User: The target is a HEPN domain-containing protein from the Patescibacteria group, possibly just one domain of it.

Target sequence: MPYKDKSADWLFFAESDLKTAKAAFKEKIYHIVCFHCHQTMEKSFKAVLARHQRQIPKIHFLAVLFASIVPLEKPKLPEEEVLFMDRFYFPTRYPDTLPGSLPEGLPDKADAAKALEIAEKTLALIKNLLAKKKL

Starting nanobody, numbered sequentially like the target: EVQLVESGGGLVQPGGSLRLSCTTSTSSFRIIFMGWYRQAPGKQRELVASIIAGRLKNYADSMKGRFTISRDNARNTVFLEMNNLTTEDTAVYYCNAYVVTPGGRIPEYWGQGTQVTVSS

Backbone model:
């Protein structure tokens, strides 16, 4: 069976998450903004793994995914921004919290704005890296 | 190769406490994620608590305030302090880690599990 590069599919879904986050920001639903910004980054990192034919982990923690892609593409993204975004996705908080929540409560407008900035920068960076070279 | 060894399980009465530990076999590799999962008979394995990048601690909401995760970097050991235990906490508890290896891969490792039984 010939190889199929699924990186474009991952980038398409990442773009959809970013558009959703921007719409939620206009509606002032900041925890939804943060959740979809996290999903934007997760899918962006998975696009890199798919391009390089690496097994995609079933884990949602961005720090793990980021560590997996650094040796492949060396994205210029500070680890602190990855850890900031990891705060917004915890399956262990599902029963009494909303997606994109923080341990101390719901994110505010400043959190959501920062999340959007990081997510948009990350998606653009990854799209650029993957567009420059065919594998 | 990395091995994870859990200890500290056992039989305890409701309201009691246990401290689980998980020691890794190497100090030379970066451990990007360490977590405790549990699996009760007939149920899916679920995340209990985790430490991400050695800094970000997370807890399942049902364990919040009762369980504490901590790490002793000098001994490459992660602990789970479990307080106010109930029969619903009865499960096998597994240590899990994602480890950065020299080849740049991030393999996942699991311990063999340690039984926690809460029973009067």

Expert: All structures and binding changes here are computed predictions, not laboratory measurements.

User: The first mutant combines R30G, I32V and I106W. The binder's Arg30 forms a salt bridge with target Glu79, Ile32 rests on target Ala63 and Val64, and Ile106 on target Ala67 and Ser68. Is that favourable or unfavourable for binding?

Expert: Strongly unfavourable in the prediction, with no reliable placement on the target. Glycine gives up the salt bridge and tryptophan may crowd the helix, but the swaps can't be judged separately.

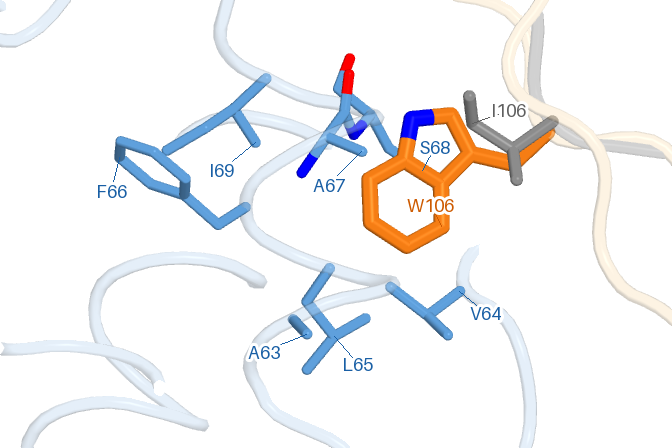
I106W overlaid on the earlier pose near target Val64, Ala67 and Ser68, with the old side chain gray, the new one orange and target residues blue. Dashes in these pictures mark polar contacts in a single prediction; only those that persist from model to model count as bonds in the text.

User: Quick check on L56W, Y98N and R105L: gain, loss or wash? Leu56 lies against target Asp86 and Arg87, Tyr98 against target Ile59 and Val64, and Arg105 near target Arg54.

Expert: A large predicted loss, without a trustworthy pose. Asparagine offers little to the hydrophobic patch under Tyr98, and tryptophan may be too big at 56. Either could outweigh removing a charge repulsion.

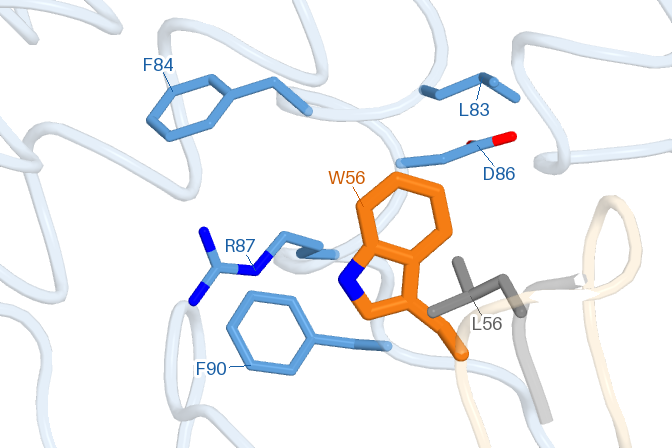
L56W near target Leu83, Asp86, Arg87 and Phe90.

User: Phe33 contacts target Phe61 and Val64. Is binding lost with F33V?

Expert: No, predicted binding is about preserved. Val33 reaches only Phe61, and Arg30's salt bridge goes. However, Tyr98 picks up target Phe61, Ile106 target Val64, and Ala60 target Tyr94, which may compensate. The starting design remains the current lead.

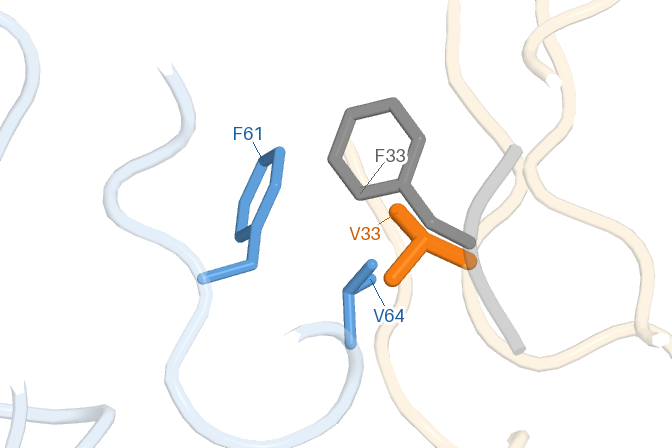
F33V with target Phe61 and Val64.

User: The binder's Tyr59, in CDR2, makes no consistent contact with the target. Is Y59R favourable or unfavourable?

Expert: Very unfavourable as modelled, and the complex becomes uncertain. Contacts don't explain it; the tyrosine may support the nanobody's own structure.

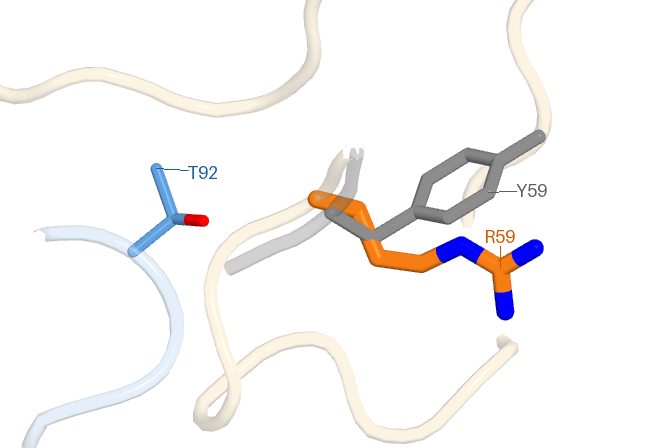
Y59R overlaid on the earlier pose near target Thr92.

User: Arg105, in CDR3, sits close to target Arg54. R105I alone: gain, loss or wash?

Expert: A predicted gain. Ile105 only grazes Arg54, so the benefit probably comes from separating two positive charges. Framework residues Leu47 and Ala60 now meet target Phe90, while Ile52 leaves target Phe61. This mutant becomes the current lead.

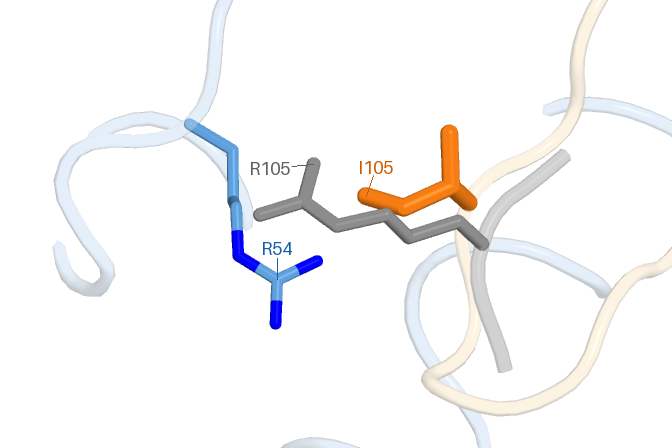
R105I with target Arg54.

User: Is binding lost when Y59L, Y98V and I106R are added? The binder's Tyr59 brushes target Phe90, Tyr98 covers target Ile59 and Val64, and Ile106 meets target Val64, Ala67 and Ser68.

Expert: Yes, predicted binding falls steeply, and no dependable pose emerges. Shrinking Tyr98 and placing a charge against Val64 could both spoil hydrophobic packing, though neither is isolated.

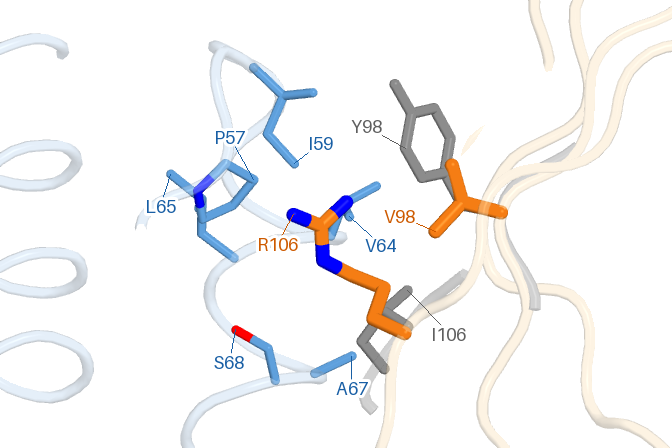
I106R and Y98V overlaid on the earlier pose near target Ile59, Val64, Ala67 and Ser68.

User: What about I106Y alone, replacing the isoleucine against target Val64, Ala67 and Ser68? Favourable or unfavourable?

Expert: Unfavourable, by the prediction. The binder shifts and Tyr106 finds no lasting contact. Ile32 gains target Ala67, but Leu47 and Ala60 lose target Phe90. The ring probably fits this helix surface less well than a compact aliphatic side chain.

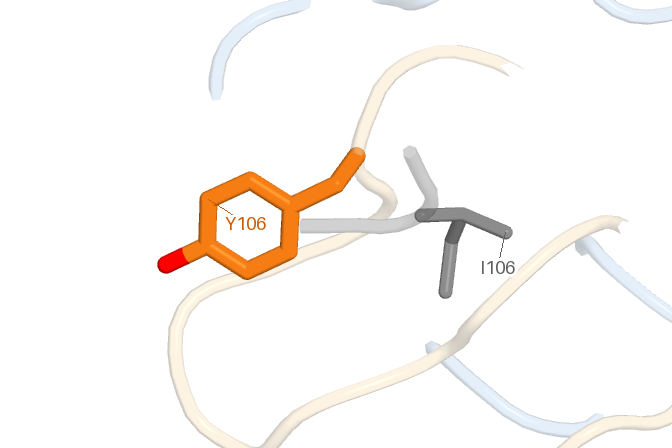
I106Y with the old binder overlaid on the new pose and no target residue near enough to draw.

User: Ala53 touches target Leu83. Arg55 does too, and forms salt bridges with target Glu79 and Glu80. The binder's Gly103 skims target Arg54. A53H, R55H and G103E: gain, loss or wash?

Expert: A heavy computed loss, with no convincing placement. Histidine is shorter than arginine and mostly uncharged, so it would pair poorly with the glutamates, though the other swaps may contribute.

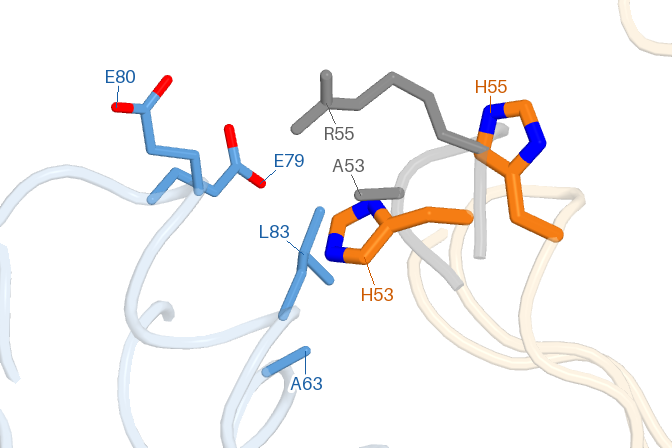
A53H and R55H near target Glu79, Glu80 and Leu83.

User: Is binding lost with just R55S, replacing that arginine beside target Glu79, Glu80 and Leu83?

Expert: Yes, it is predicted to decline sharply, leaving no credible pose. Serine supplies neither the charge for the glutamates nor the long stem for Leu83, so this lead seems to depend on one or both.

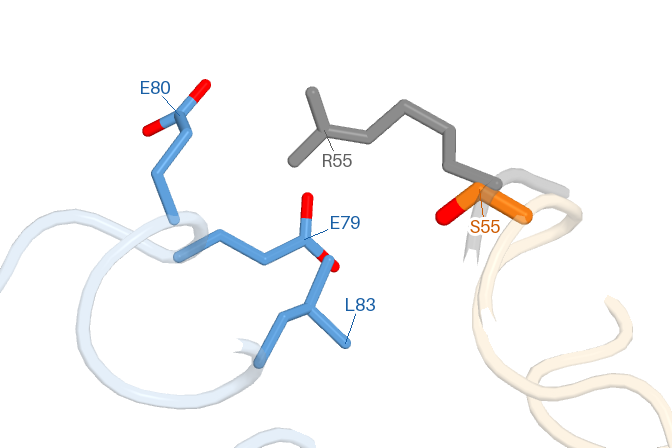
R55S near target Glu79, Glu80 and Leu83.

User: Next come F33Y, S50I and Y98Q. Phe33 rests on target Phe61, Ser50 lightly touches target Phe90, and Tyr98 lies over target Ile59 and Val64. Favourable or unfavourable?

Expert: Predicted to be highly unfavourable, with the placement unresolved. Glutamine puts a flexible polar group on a hydrophobic patch, and isoleucine adds bulk at 50. The effect of Tyr33 can't be separated from theirs.

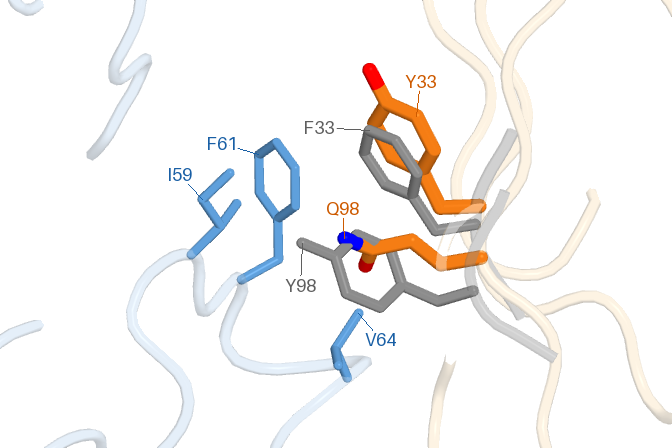
Y98Q and F33Y near target Ile59, Phe61 and Val64.

User: Ile32 contacts target Ala63 and Val64, Phe33 contacts target Phe61, and Pro107 has no regular partner. I32V, F33Y and P107Y: gain, loss or wash?

Expert: A large predicted gain, making this the current lead. Val32 and Tyr33 keep the same partners, and Tyr107 has no stable contact either. Val100 gains target Ser68 and Ile105 settles against target Arg54, while Leu47 and Ala60 release target Phe90. CDR3 may be seated better, but no single swap earns the credit. I32V and F33Y each appeared in a mutant that fared badly, so context matters.

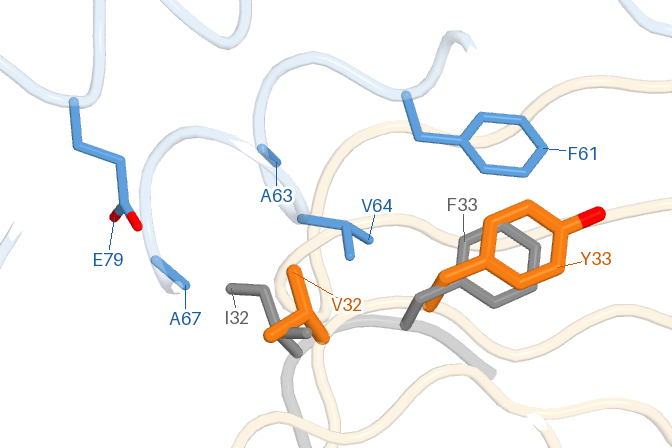
I32V and F33Y with target Phe61, Ala63 and Val64.

User: Is binding lost on adding N58D, Y98F and V100Y? Asn58 lies against target Phe90, Tyr98 against target Ile59, Phe61 and Val64, and Val100 against target Ala67 and Ser68.

Expert: Yes, modelled binding drops a long way, and the pose is no longer reliable. Aspartate brings a charge beside an aromatic ring, Phe98 lacks the hydroxyl, and Tyr100 may crowd the helix. Any of these could contribute.

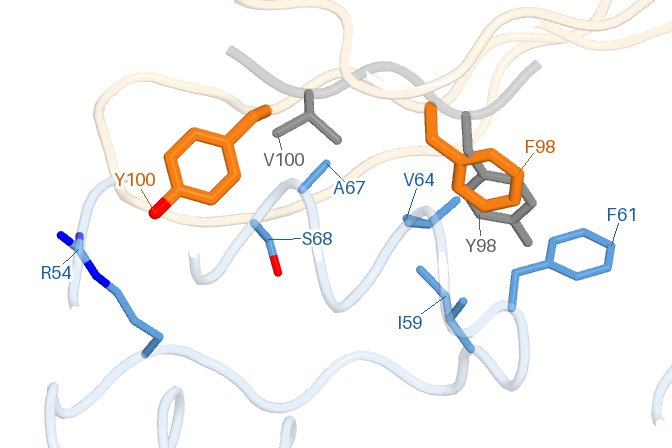
V100Y and Y98F near target Ile59, Phe61, Val64, Ala67 and Ser68.

User: Is N58W favourable or unfavourable, given that Asn58 touches target Phe90?

Expert: Neither; it looks neutral in the prediction. Trp58 keeps Phe90 and reaches target Tyr94, and Arg55 gains a salt bridge with target Glu79. There seems to be room for a large ring, but the added contacts bring no clear benefit, so the current lead stays.

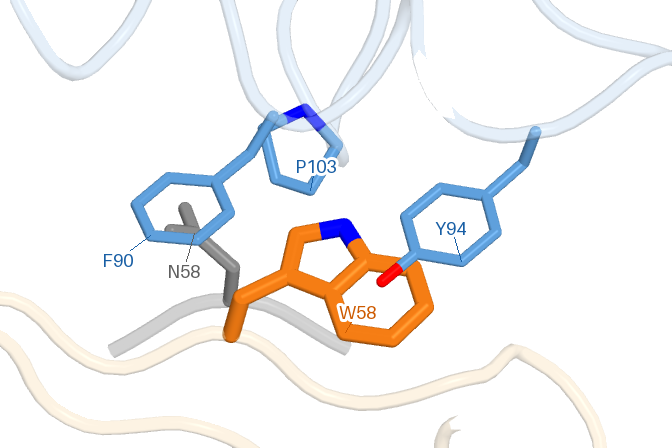
N58W with target Phe90, Tyr94 and Pro103.

User: Leu56 meets target Asp86 and Arg87, Tyr98 meets target Ile59, Phe61 and Val64, and the binder's Gly103 makes a backbone hydrogen bond to target Arg54. L56F, Y98F and G103P: gain, loss or wash?

Expert: A computed loss. Phe56 keeps Arg87 but loses Asp86, while Phe98 retains its partners and the new proline retains the hydrogen bond. A poorer fit at 56 is plausible, as are the missing hydroxyl and a stiffer loop. Since a pose survives here, Y98F is unlikely to explain the earlier collapse alone.

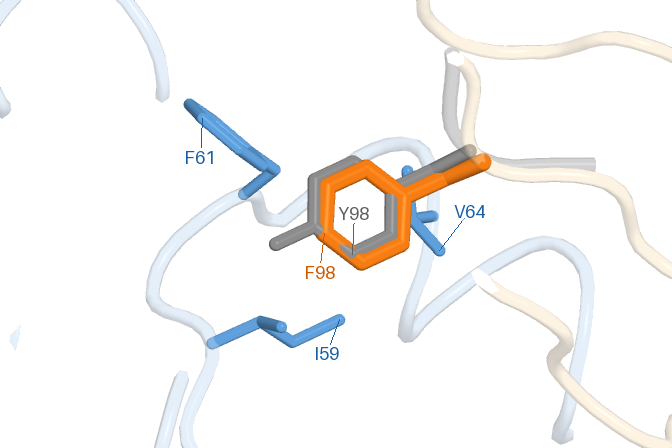
Y98F with target Ile59, Phe61 and Val64.

User: Is binding lost with A53L, Y98N and V100Y? Ala53 sits on target Leu83, Tyr98 on target Ile59, Phe61 and Val64, and Val100 on target Ala67 and Ser68.

Expert: Yes, a severe decline is predicted, with no well-defined complex. Both mutants carrying Y98N behave this way, as do both carrying V100Y. That suggests 98 needs its ring and 100 has limited room, although neither swap appears alone.

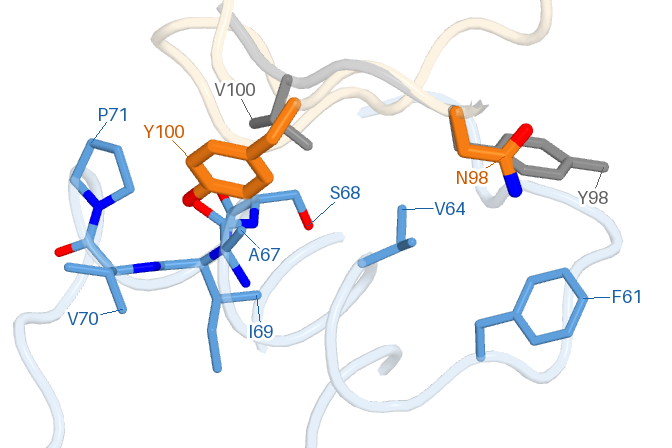
Y98N and V100Y overlaid on the earlier pose near target Phe61, Val64, Ala67 and Ser68.

User: Ala53 touches target Leu83, Val100 touches target Ala67 and Ser68, and Pro102 just reaches target Pro71. Are A53M, V100I and P102F favourable or unfavourable together?

Expert: Unfavourable as modelled. Met53 keeps Leu83 and extends to target Ala63 and Glu79, Ile100 keeps the same partners, and Phe102 still only grazes Pro71. These contacts don't account for the decline, though losing proline could loosen CDR3.

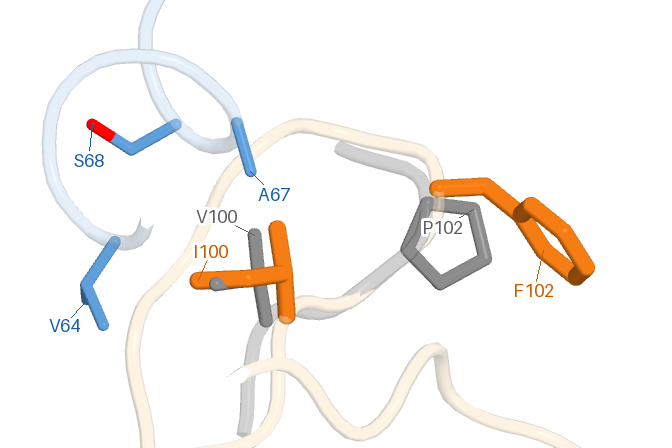
V100I and P102F with target Val64, Ala67 and Ser68.

User: Gly104 skims target Arg54, Ser68 and Pro71, Ile105 rests on target Arg54, and Ile106 on target Pro57, Val64 and Ser68. G104D, I105R and I106L: gain, loss or wash?

Expert: A large predicted loss. Asp104 presses against Pro71 and Leu106 keeps the same partners, but Arg105 again puts a positive charge beside Arg54. The binder's Gly103 loses its hydrogen bond, Tyr98 loses target Phe61 and Val100 loses target Ser68. New contacts from Val32, Tyr33 and Ile52, to target Ala67, Ile59 and Phe61 respectively, don't appear to compensate. Repulsion is a likely contributor, given that R105I helped alone.

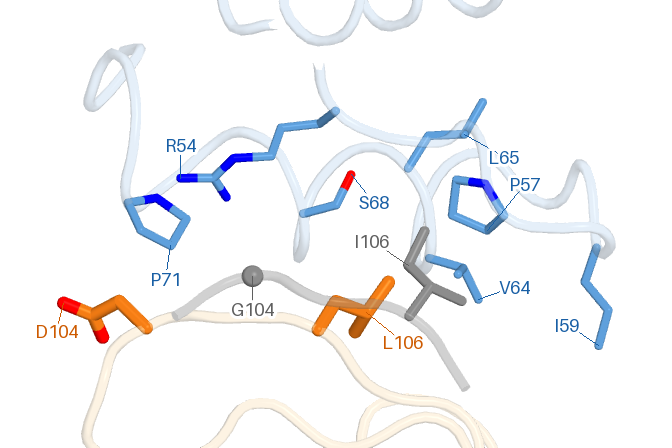
I106L and G104D with target Arg54, Pro57, Val64, Ser68 and Pro71.

User: Which design comes out best overall?

Expert: The one carrying R105I plus I32V, F33Y and P107Y. It is predicted to bind far better than the start, with a confidently modelled interface.

Its sequence: EVQLVESGGGLVQPGGSLRLSCTTSTSSFRIVYMGWYRQAPGKQRELVASIIAGRLKNYADSMKGRFTISRDNARNTVFLEMNNLTTEDTAVYYCNAYVVTPGGIIYEYWGQGTQVTVSS

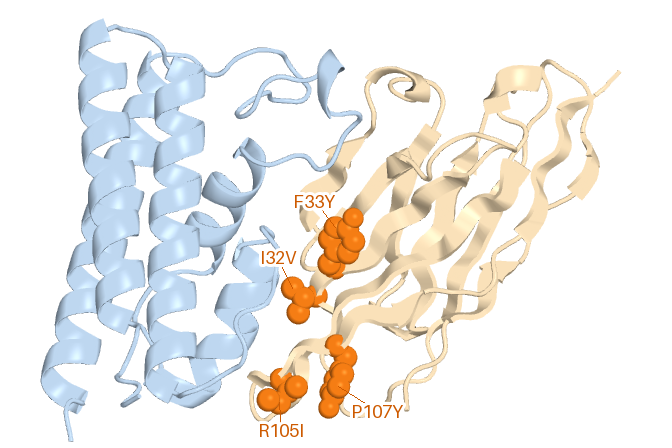
The final complex, with the target pale blue, the binder pale orange and side chains that differ from the start as orange spheres.

User: What does this target want from a binder?

Expert: The predictions favour close hydrophobic cover of target Ile59, Phe61, Ala63 and Val64, supplied by the binder's Val32, Tyr33 and Tyr98. Every mutant replacing Tyr98 fares worse, though always with other swaps present. Along target Val64, Ala67 and Ser68, they favour the compact aliphatic Val100 and Ile106 over large rings.

Beside target Arg54, they favour an uncharged, hydrophobic residue at 105 and a backbone hydrogen bond from the binder's Gly103. Arg30 pairs with target Glu79, Ala53 and Arg55 meet target Leu83, and Leu56 lies against target Asp86 and Arg87. Position 58 accepts asparagine or tryptophan against target Phe90. From the framework, Glu46 touches target Arg93 and Lys64 hydrogen-bonds to the backbone of target Pro103.

The clearest things to avoid, each predicted from a single swap, are arginine at 105 or 59, tyrosine at 106, and serine in place of Arg55.